# Fitting a helical minibinder to a GyrI-like protein

How do you cover a surface that is both oily and charged? This site on a GyrI-like domain-containing protein from a Chloroflexota bacterium mixes aromatic rings and prolines with acidic side chains and exposed backbone. A binder has to shield the nonpolar parts from water while leaving the polar groups with suitable partners.

Target sequence: MPEVVQLSNRRTAVMHAEASTDELPSTFERLFPAVFAALTEQGVSEMGHVTAVYHTMDANQMSLSAGIEIGDDVEPAEPLQLLELPACEAIKAEHYGPYDQLYQTHELVMGHLQEIGRTPAGGPIERYITDPEAEPDPSKWLTEIYLPLE

Starting minibinder, 74 residues: SELEKFILIAVEYLRQKGMGSGDLVAVTIKLVRLFKRESEKESPETLMEKGTEKLRDKVEDFEEFKRFIKEKMQ

Predicted complex (target, then binder):
Amino acid sequence: MPEVVQLSNRRTAVMHAEASTDELPSTFERLFPAVFAALTEQGVSEMGHVTAVYHTMDANQMSLSAGIEIGDDVEPAEPLQLLELPACEAIKAEHYGPYDQLYQTHELVMGHLQEIGRTPAGGPIERYITDPEAEPDPSKWLTEIYLPLE
Amino acid sequence: SELEKFILIAVEYLRQKGMGSGDLVAVTIKLVRLFKRESEKESPETLMEKGTEKLRDKVEDFEEFKRFIKEKMQ
């Protein structure tokens, strides 16, 4: 069940892209390894969760960021960029299941947004919590979805 | 990097064998998480071997998969 929560400040090292809906999977397949490789080359050893942010959708074109959470003392350099989400309220939903079903949980978040009548402050965030390497059963994979609020 | 190249090659093999897009993203994240967790403890060669083995259950012809990886990595 979606709920409004308070989020602390978050820092993510990202690469940005524009993609159609059909191109989203291949875009993430390219970007997540590239972000990891860039952080490794820059000497960053402590990395947090893999994260995606969907900034805008206009017709079939989506502006997005793919990234890995980083600590306060990390300053990513090119080709990485810093994406910082300031402390805010957000609608949070937990998705248990394979990633191709994430759209269902996004629909619950949007429904809750409509119910509470708030204004979103940005696009939804996916935060991949469960390590698929450590948990082979996709039905147990936890993904957190956040929609920041004004 | 060799690990980035490995991930892209492994995912391409699975795509050619018909794995769906959501599962390919999951494999990508799986390998990224494995490598970021173990990169301080293991050589790239060992990590790629571990990554290959972790995908055994996703692959019908594992020897073909290993050959594909070897050929593409040069």
């Amino acid at each position: 069940m979606p709920e409004v929560v308070q989020l602390s400040n978050r820092r993510t090292a990202v690469m940005h892209a524009e993609a159609s809906t059909d191109e989203l999977p291949s875009t993430f397949e390219r970007l997540f390894p590239a972000v990891f490789a860039a952080l490794t080359e820059q000497g960053v050893s402590e990395m947090g969760h893999v994260t995606a942010v969907y900034h805008t959708m206009d017709a079939n074109q989506m502006s997005l960021s793919a990234g890995i959470e980083i600590g306060d003392d990390v300053e990513p350099a090119e080709p990485l960029q810093l994406l910082e989400l300031p402390a805010c309220e957000a609608i949070k939903a937990e998705h248990y299941g394979p990633y191709d079903q994430l759209y269902q949980t996004h629909e619950l978040v949007m429904g809750h947004l409509q119910e509470i009548g708030r204004t979103p402050a940005g696009g939804p965030i996916e935060r991949y919590i469960t390590d698929p390497e450590a948990e082979p059963d996709p039905s147990k994979w936890l993904t957190e979805i956040y929609l920041p609020l004004e | 990097s060799e690990l980035e190249k490995f991930i892209l090659i492994a995912v391409e093999y699975l795509r050619q064998k018909g794995m769906g897009s959501g599962d390919l993203v999951a494999v990508t994240i799986k390998l990224v998480r494995l490598f970021k967790r173990e990169s301080e403890k293991e050589s790239p060669e060992t990590l790629m071997e571990k990554g290959t083995e972790k995908l055994r259950d996703k692959v019908e012809d594992f020897e073909e998969f290993k050959r594909f990886i070897k050929e593409k990595m040069q």

All structures and outcomes here come from a predictive model rather than from measurement, and real binding may differ. Each step mutates the working design, meaning the best one so far. Mutations are always in the binder, and target residues are identified as such.

## Step 1: S39→H

Problem: What does S39→H, late in helix 2, do?

Solution: It is computed to be favorable, and H39 joins the working design. Serine has no lasting contact, whereas histidine rests against target F36. Reaching this aromatic ring seems to outweigh the loss of hydrogen bonds from binder K36 to the target M47 backbone and from binder E40 to target S45.

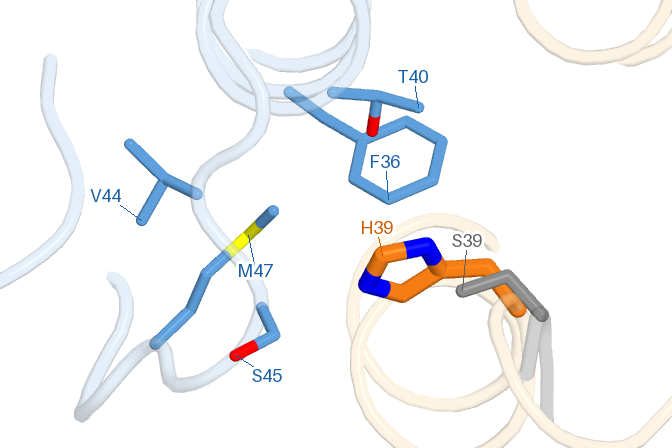
S39→H, with the old side chain in gray, the new one in orange, and target F36, T40, V44, S45 and M47 in blue. Only one of the repeated predictions is pictured each time, with dashes for its possible hydrogen bonds; the text counts only contacts that most of the models share.

## Step 2: I29→Y and R33→Q

Problem: How does helix 2 respond to I29→Y with R33→Q?

Solution: The pair is computed to be strongly unfavorable. I29 nestles among target F32, V50, Y99 and Y128, while R33 hydrogen-bonds to the backbone of target Y128 and I129. The variant cannot be placed reliably. Tyrosine may be too bulky here, but its effect cannot be separated from glutamine's.

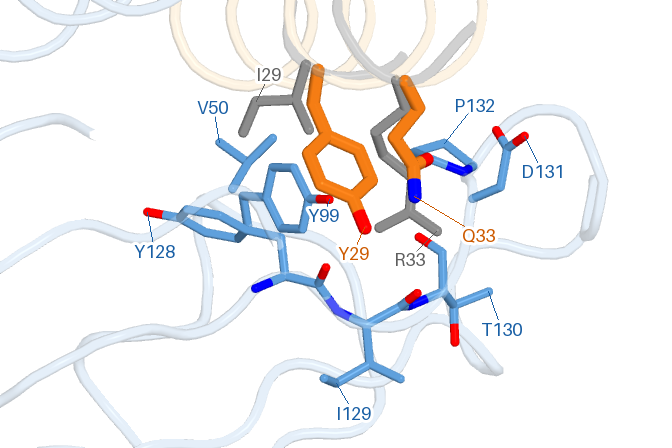
I29→Y and R33→Q, overlaid on the earlier pose, with target V50, Y99, Y128, I129, T130, D131 and P132.

## Step 3: E4→S and K30→I

Problem: What about E4→S in helix 1 and K30→I in helix 2?

Solution: Together they are computed to be highly unfavorable. E4 lies across target P33, A34 and A37, but serine reaches only the proline. I30 keeps lysine's contacts with target P132 and E133. Either the shorter reach or the loss of positive charge beside a glutamate could be responsible.

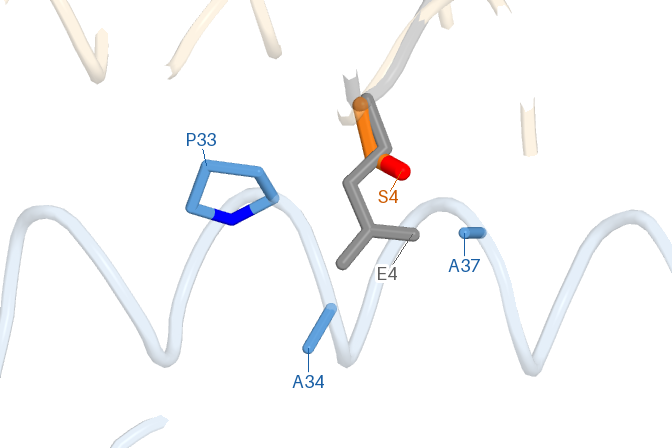
E4→S with target P33, A34 and A37.

## Step 4: R15→N and T28→Q

Problem: How do two amides fare, R15→N in helix 1 and T28→Q in helix 2?

Solution: The computed effect is strongly unfavorable. In the working design, R15 forms a salt bridge with target E29, and T28 sits against target E29 and P33. Both mutations thus alter partners of the same glutamate, though the variant's position is too uncertain to reveal new contacts.

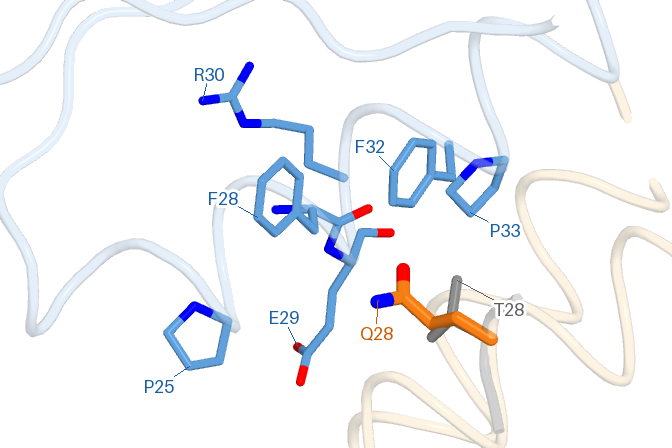
T28→Q with target P25, F28, E29, R30, F32 and P33.

## Step 5: R15→M

Problem: What happens with R15→M alone?

Solution: This is computed to be very unfavorable. The salt bridge to target E29 disappears, and methionine finds no stable contact in its place. Methionine is long and flexible but uncharged, which suggests that this position needs arginine's charged tip.

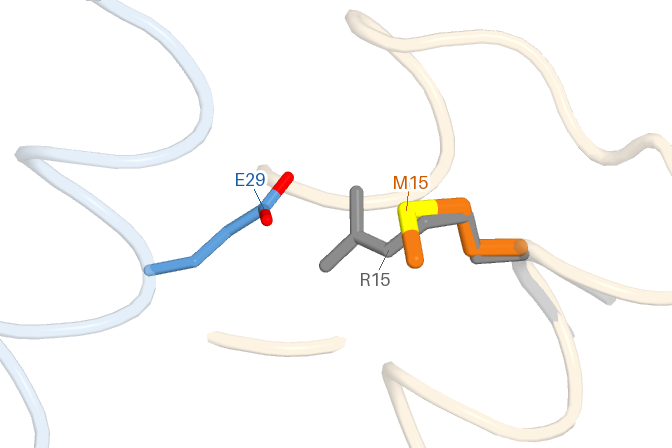
R15→M with target E29.

## Step 6: T28→N

Problem: How does the single mutation T28→N fare?

Solution: It is computed to be strongly unfavorable. Threonine fits against target E29 and P33, while the asparagine variant has no dependable placement. The two side chains are similar in size, so asparagine's different shape or greater polarity may be the difficulty.

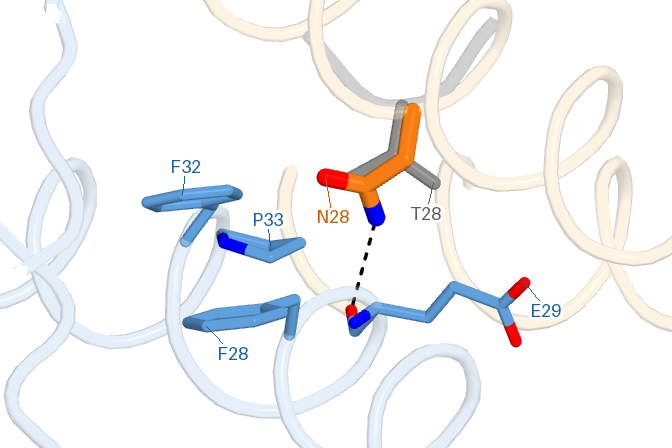
T28→N with target F28, E29, F32 and P33.

## Step 7: F35→Y

Problem: What comes of adding a hydroxyl in helix 2 with F35→Y?

Solution: The addition is computed to be unfavorable. Either ring meets target F36, but binder V25 loses touch with target F28, and binder K30 with target E133. Accommodating the hydroxyl may shift the helix.

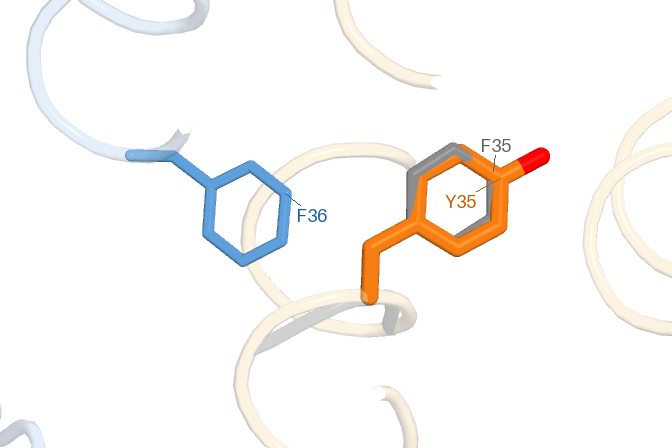
F35→Y with target F36.

## Step 8: K36→R and H39→N

Problem: What do K36→R and H39→N do toward the end of helix 2?

Solution: They are computed to be unfavorable. R36 preserves lysine's contacts with target F36, M47 and the G48 backbone, but N39 only grazes target F36 and T40. Elsewhere, binder V32 loses target F32 and binder E40 loses target S45, although I29 gains target P132. Losing the histidine ring is a plausible cause, but it is not tested alone here.

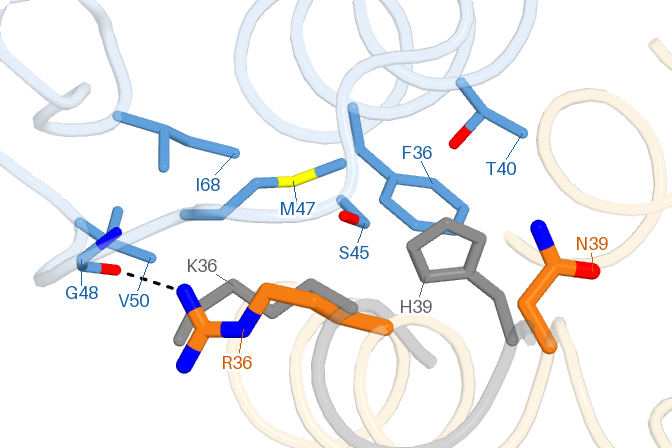
K36→R and H39→N with target F36, T40, S45, M47, G48, V50 and I68.

## Step 9: L3→F

Problem: How does an aromatic ring early in helix 1, L3→F, perform?

Solution: The ring is computed to be highly unfavorable. Leucine and phenylalanine both lean on target F36, so the contacts do not explain the drop.

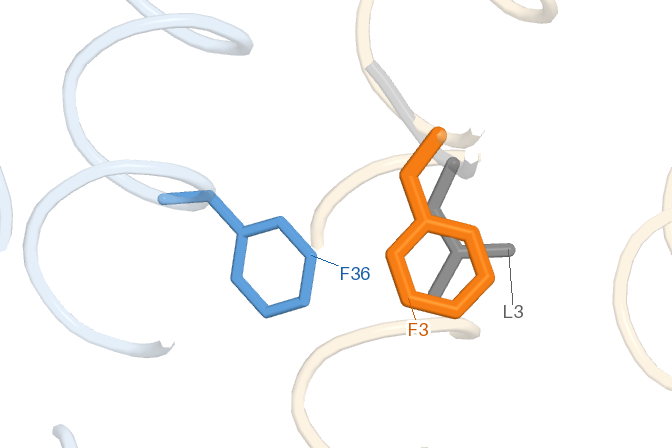
L3→F with target F36.

## Step 10: S1→N and E40→N

Problem: What follows from two loop mutations, S1→N and E40→N?

Solution: The pair is computed to be favorable, and both are carried forward. Serine only brushes target A37, whereas N1 settles against it. N40 keeps glutamate's contact with target S45. Closer packing at the terminus may help, as may less negative charge facing an acidic target.

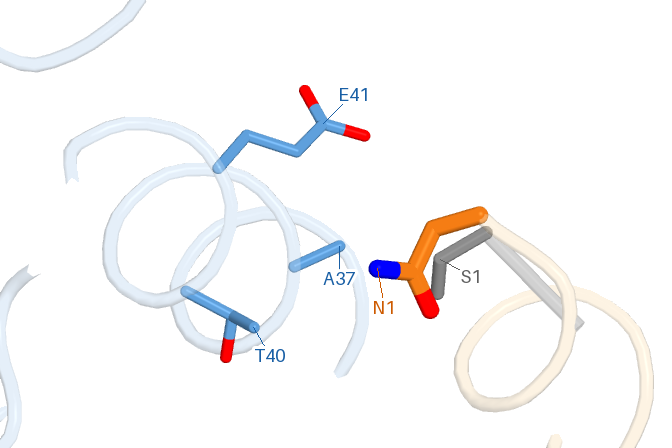
S1→N with target A37, T40 and E41.

## Step 11: L8→A and R15→E

Problem: How does helix 1 take L8→A with R15→E?

Solution: The outcome is computed to be strongly unfavorable. L8 lightly skims target E29, R30 and P33, and neither new residue holds a contact. The charge reversal removes the salt bridge to target E29 and may add repulsion. This agrees with step 5, though alanine could contribute.

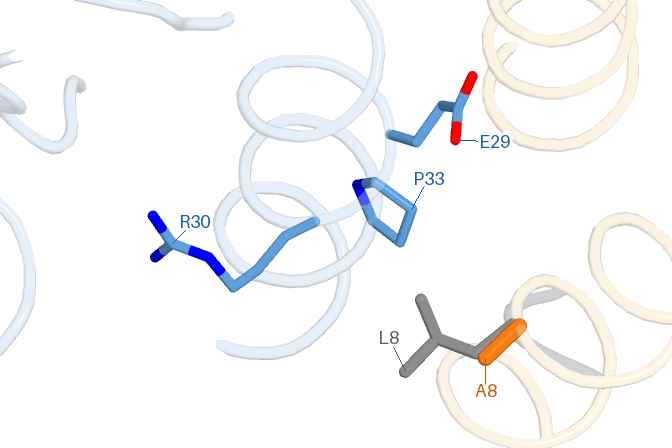
L8→A with target E29, R30 and P33.

## Step 12: E4→Q and I7→M

Problem: What is the effect of E4→Q and I7→M, both in helix 1?

Solution: It is computed to be about neutral, so the working design stands. Q4 still spans target P33, A34 and A37, hinting that length matters more than charge there. M7 adds target F36 to isoleucine's contact with target P33. Losses elsewhere may offset this: binder V32 leaves both residues, and I29 leaves target V50.

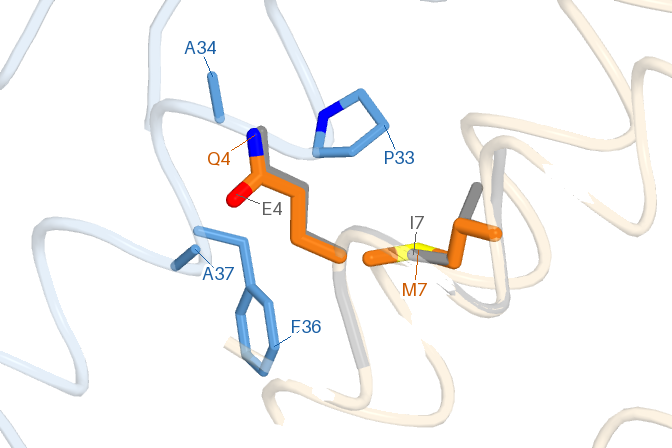
E4→Q and I7→M with target P33, A34, F36 and A37.

## Step 13: L34→F and K36→I

Problem: What do L34→F and K36→I bring to helix 2?

Solution: They are computed to be favorable, and both enter the working design. I36 gives up lysine's hydrogen bond to the target G48 backbone, keeps target F36 and M47, and reaches target I68. Binder L34 has only a glancing contact with target E133, and F34 has no persistent one. The gain comes despite I29 losing target V50 and V32 losing target F36. A nonpolar residue among nonpolar neighbors is an appealing explanation, but neither mutation is tested alone.

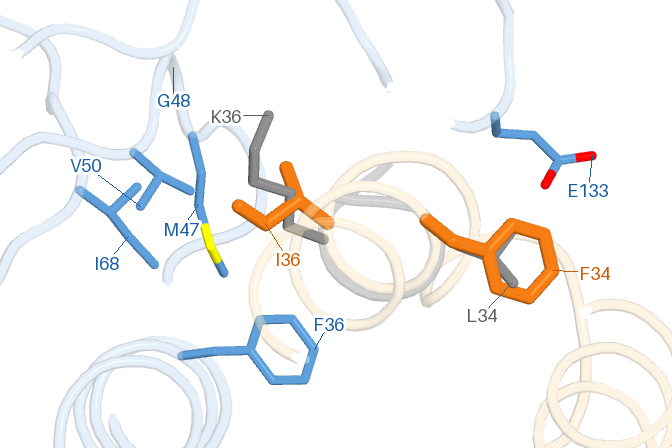
K36→I and L34→F with target F36, M47, G48, V50, I68 and E133.

## Step 14: A26→L and T28→I

Problem: What does extra hydrocarbon on helix 2, from A26→L and T28→I, do?

Solution: It is computed to be very unfavorable. L26 still meets target Y99 and W141, and I28 still meets target E29 and P33. However, V32 loses target P33, and H39 loses a hydrogen bond it now makes to the target S45 backbone. The added bulk may prop the helix out of place.

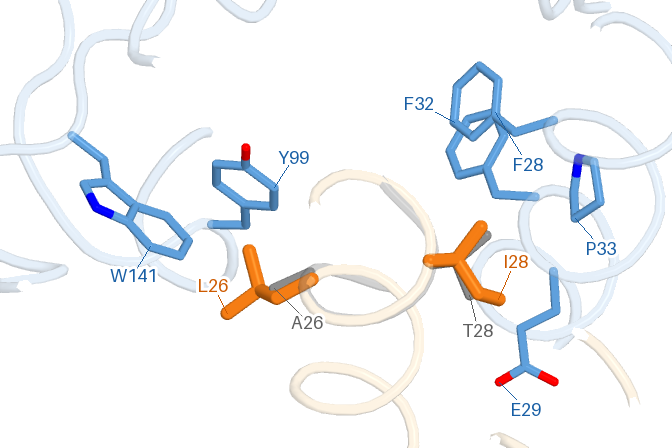
T28→I and A26→L with target F28, E29, F32, P33, Y99 and W141.

## Step 15: V25→L and K54→G

Problem: How do V25→L in helix 2 and K54→G in helix 3 combine?

Solution: Their computed effect is roughly neutral, and neither is kept. Valine touches target P25, while leucine instead reaches target F28, E29 and F32. Glycine removes K54's salt bridge to target E133. A gain and a loss may cancel, or both may matter little.

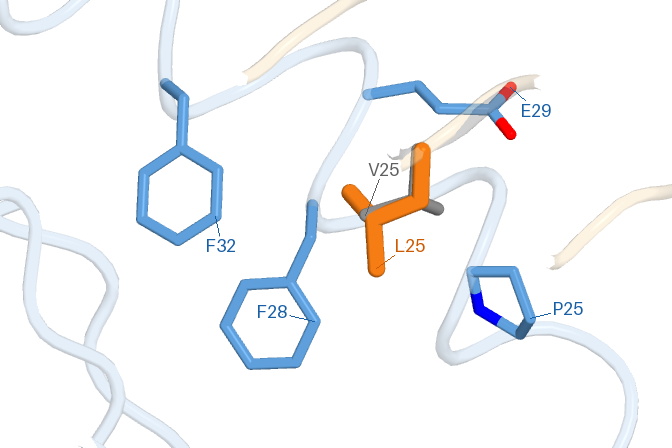
V25→L with target P25, F28, E29 and F32.

## Step 16: I29→L and R33→V

Problem: What results from I29→L with R33→V in the middle of helix 2?

Solution: The pair is computed to be about neutral and is not adopted. L29 retains target F32, Y99 and Y128 and adds target V50, while binder N40 gains packing against target S45. V33 stays beside target D131 without arginine's hydrogen bonds to the target backbone. Those bonds appear dispensable here, casting more suspicion on the tyrosine in step 2.

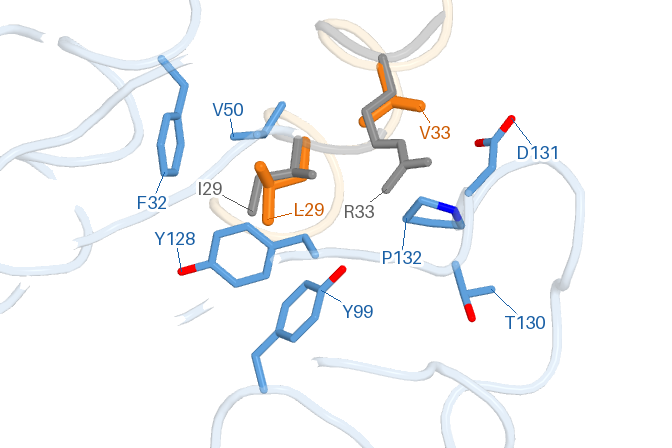
I29→L and R33→V with target F32, V50, Y99, Y128, T130, D131 and P132.

## Step 17: I36→L

Problem: What happens when I36→L moves a side-chain branch in helix 2?

Solution: The swap is computed to be essentially neutral, so I36 stays. Both isomers contact target F36, M47 and I68. Binder L24, V25 and I29 gain target E29, Y99 and V50 respectively, while H39 lets go of target F36 and S45. Either branching pattern seems to suit this patch.

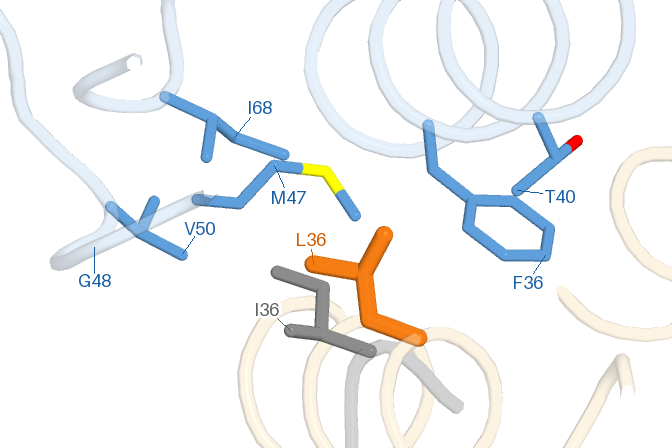
I36→L with target F36, T40, M47, G48, V50 and I68.

## Step 18: H39→Y and N40→K

Problem: How do H39→Y and N40→K fare where helix 2 becomes a loop?

Solution: They are computed to be about neutral, leaving the working design unchanged. Y39 keeps target F36 and T40, trades target S45 for M47, and moves its backbone hydrogen bond to target V44. K40 rests against target S45 without asparagine's hydrogen bond. Binder L24, I29 and V32 gain target E29, V50 and F36 respectively, with no clear net benefit.

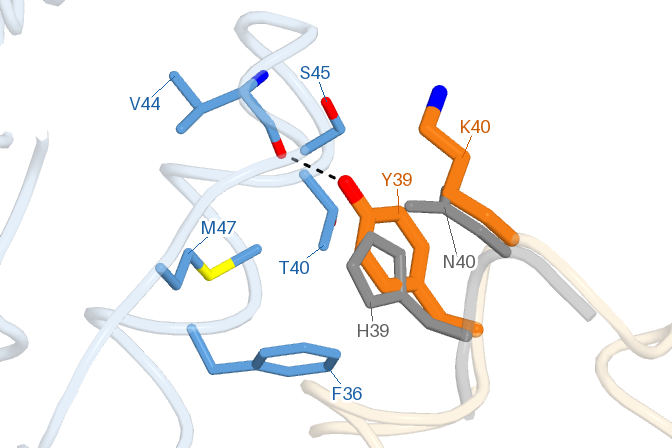
H39→Y and N40→K with target F36, T40, V44, S45 and M47.

## What this target wants

The best design is the one from step 13, carrying S1→N, L34→F, K36→I, S39→H and E40→N. It is computed to be far more favorable than the start, and its interface is predicted with confidence.

Final sequence: NELEKFILIAVEYLRQKGMGSGDLVAVTIKLVRFFIREHNKESPETLMEKGTEKLRDKVEDFEEFKRFIKEKMQ

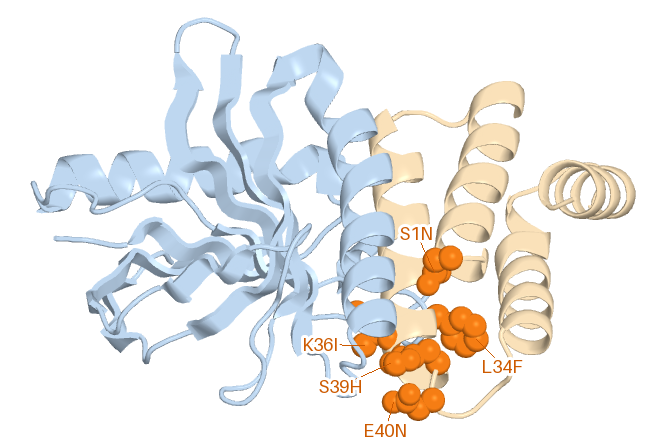
The final complex, with the target in pale blue, the binder in pale orange, and side chains that differ from the start as orange spheres.

The predictions favor a largely nonpolar face on helix 2. Binder position 29 takes isoleucine or leucine against target F32, Y99 and Y128, and position 36 takes the same pair against target F36, M47 and I68. Around target F36, they favor leucine at binder position 3, phenylalanine at 35 and a ring at 39.

Near target E29, they favor arginine at binder position 15 for its salt bridge, and threonine at 28. Paired mutations more tentatively support glutamate or glutamine at 4, alanine at 26, and asparagines at 1 and 40.

The changes to avoid, by these predictions, are removing the positive charge at binder position 15 and placing asparagine at 28, phenylalanine at 3 or tyrosine at 35. Tyrosine at 29 and extra bulk at 26 and 28 are also suspect. Reaching uncovered nonpolar surface appears more useful than enlarging side chains that already fit.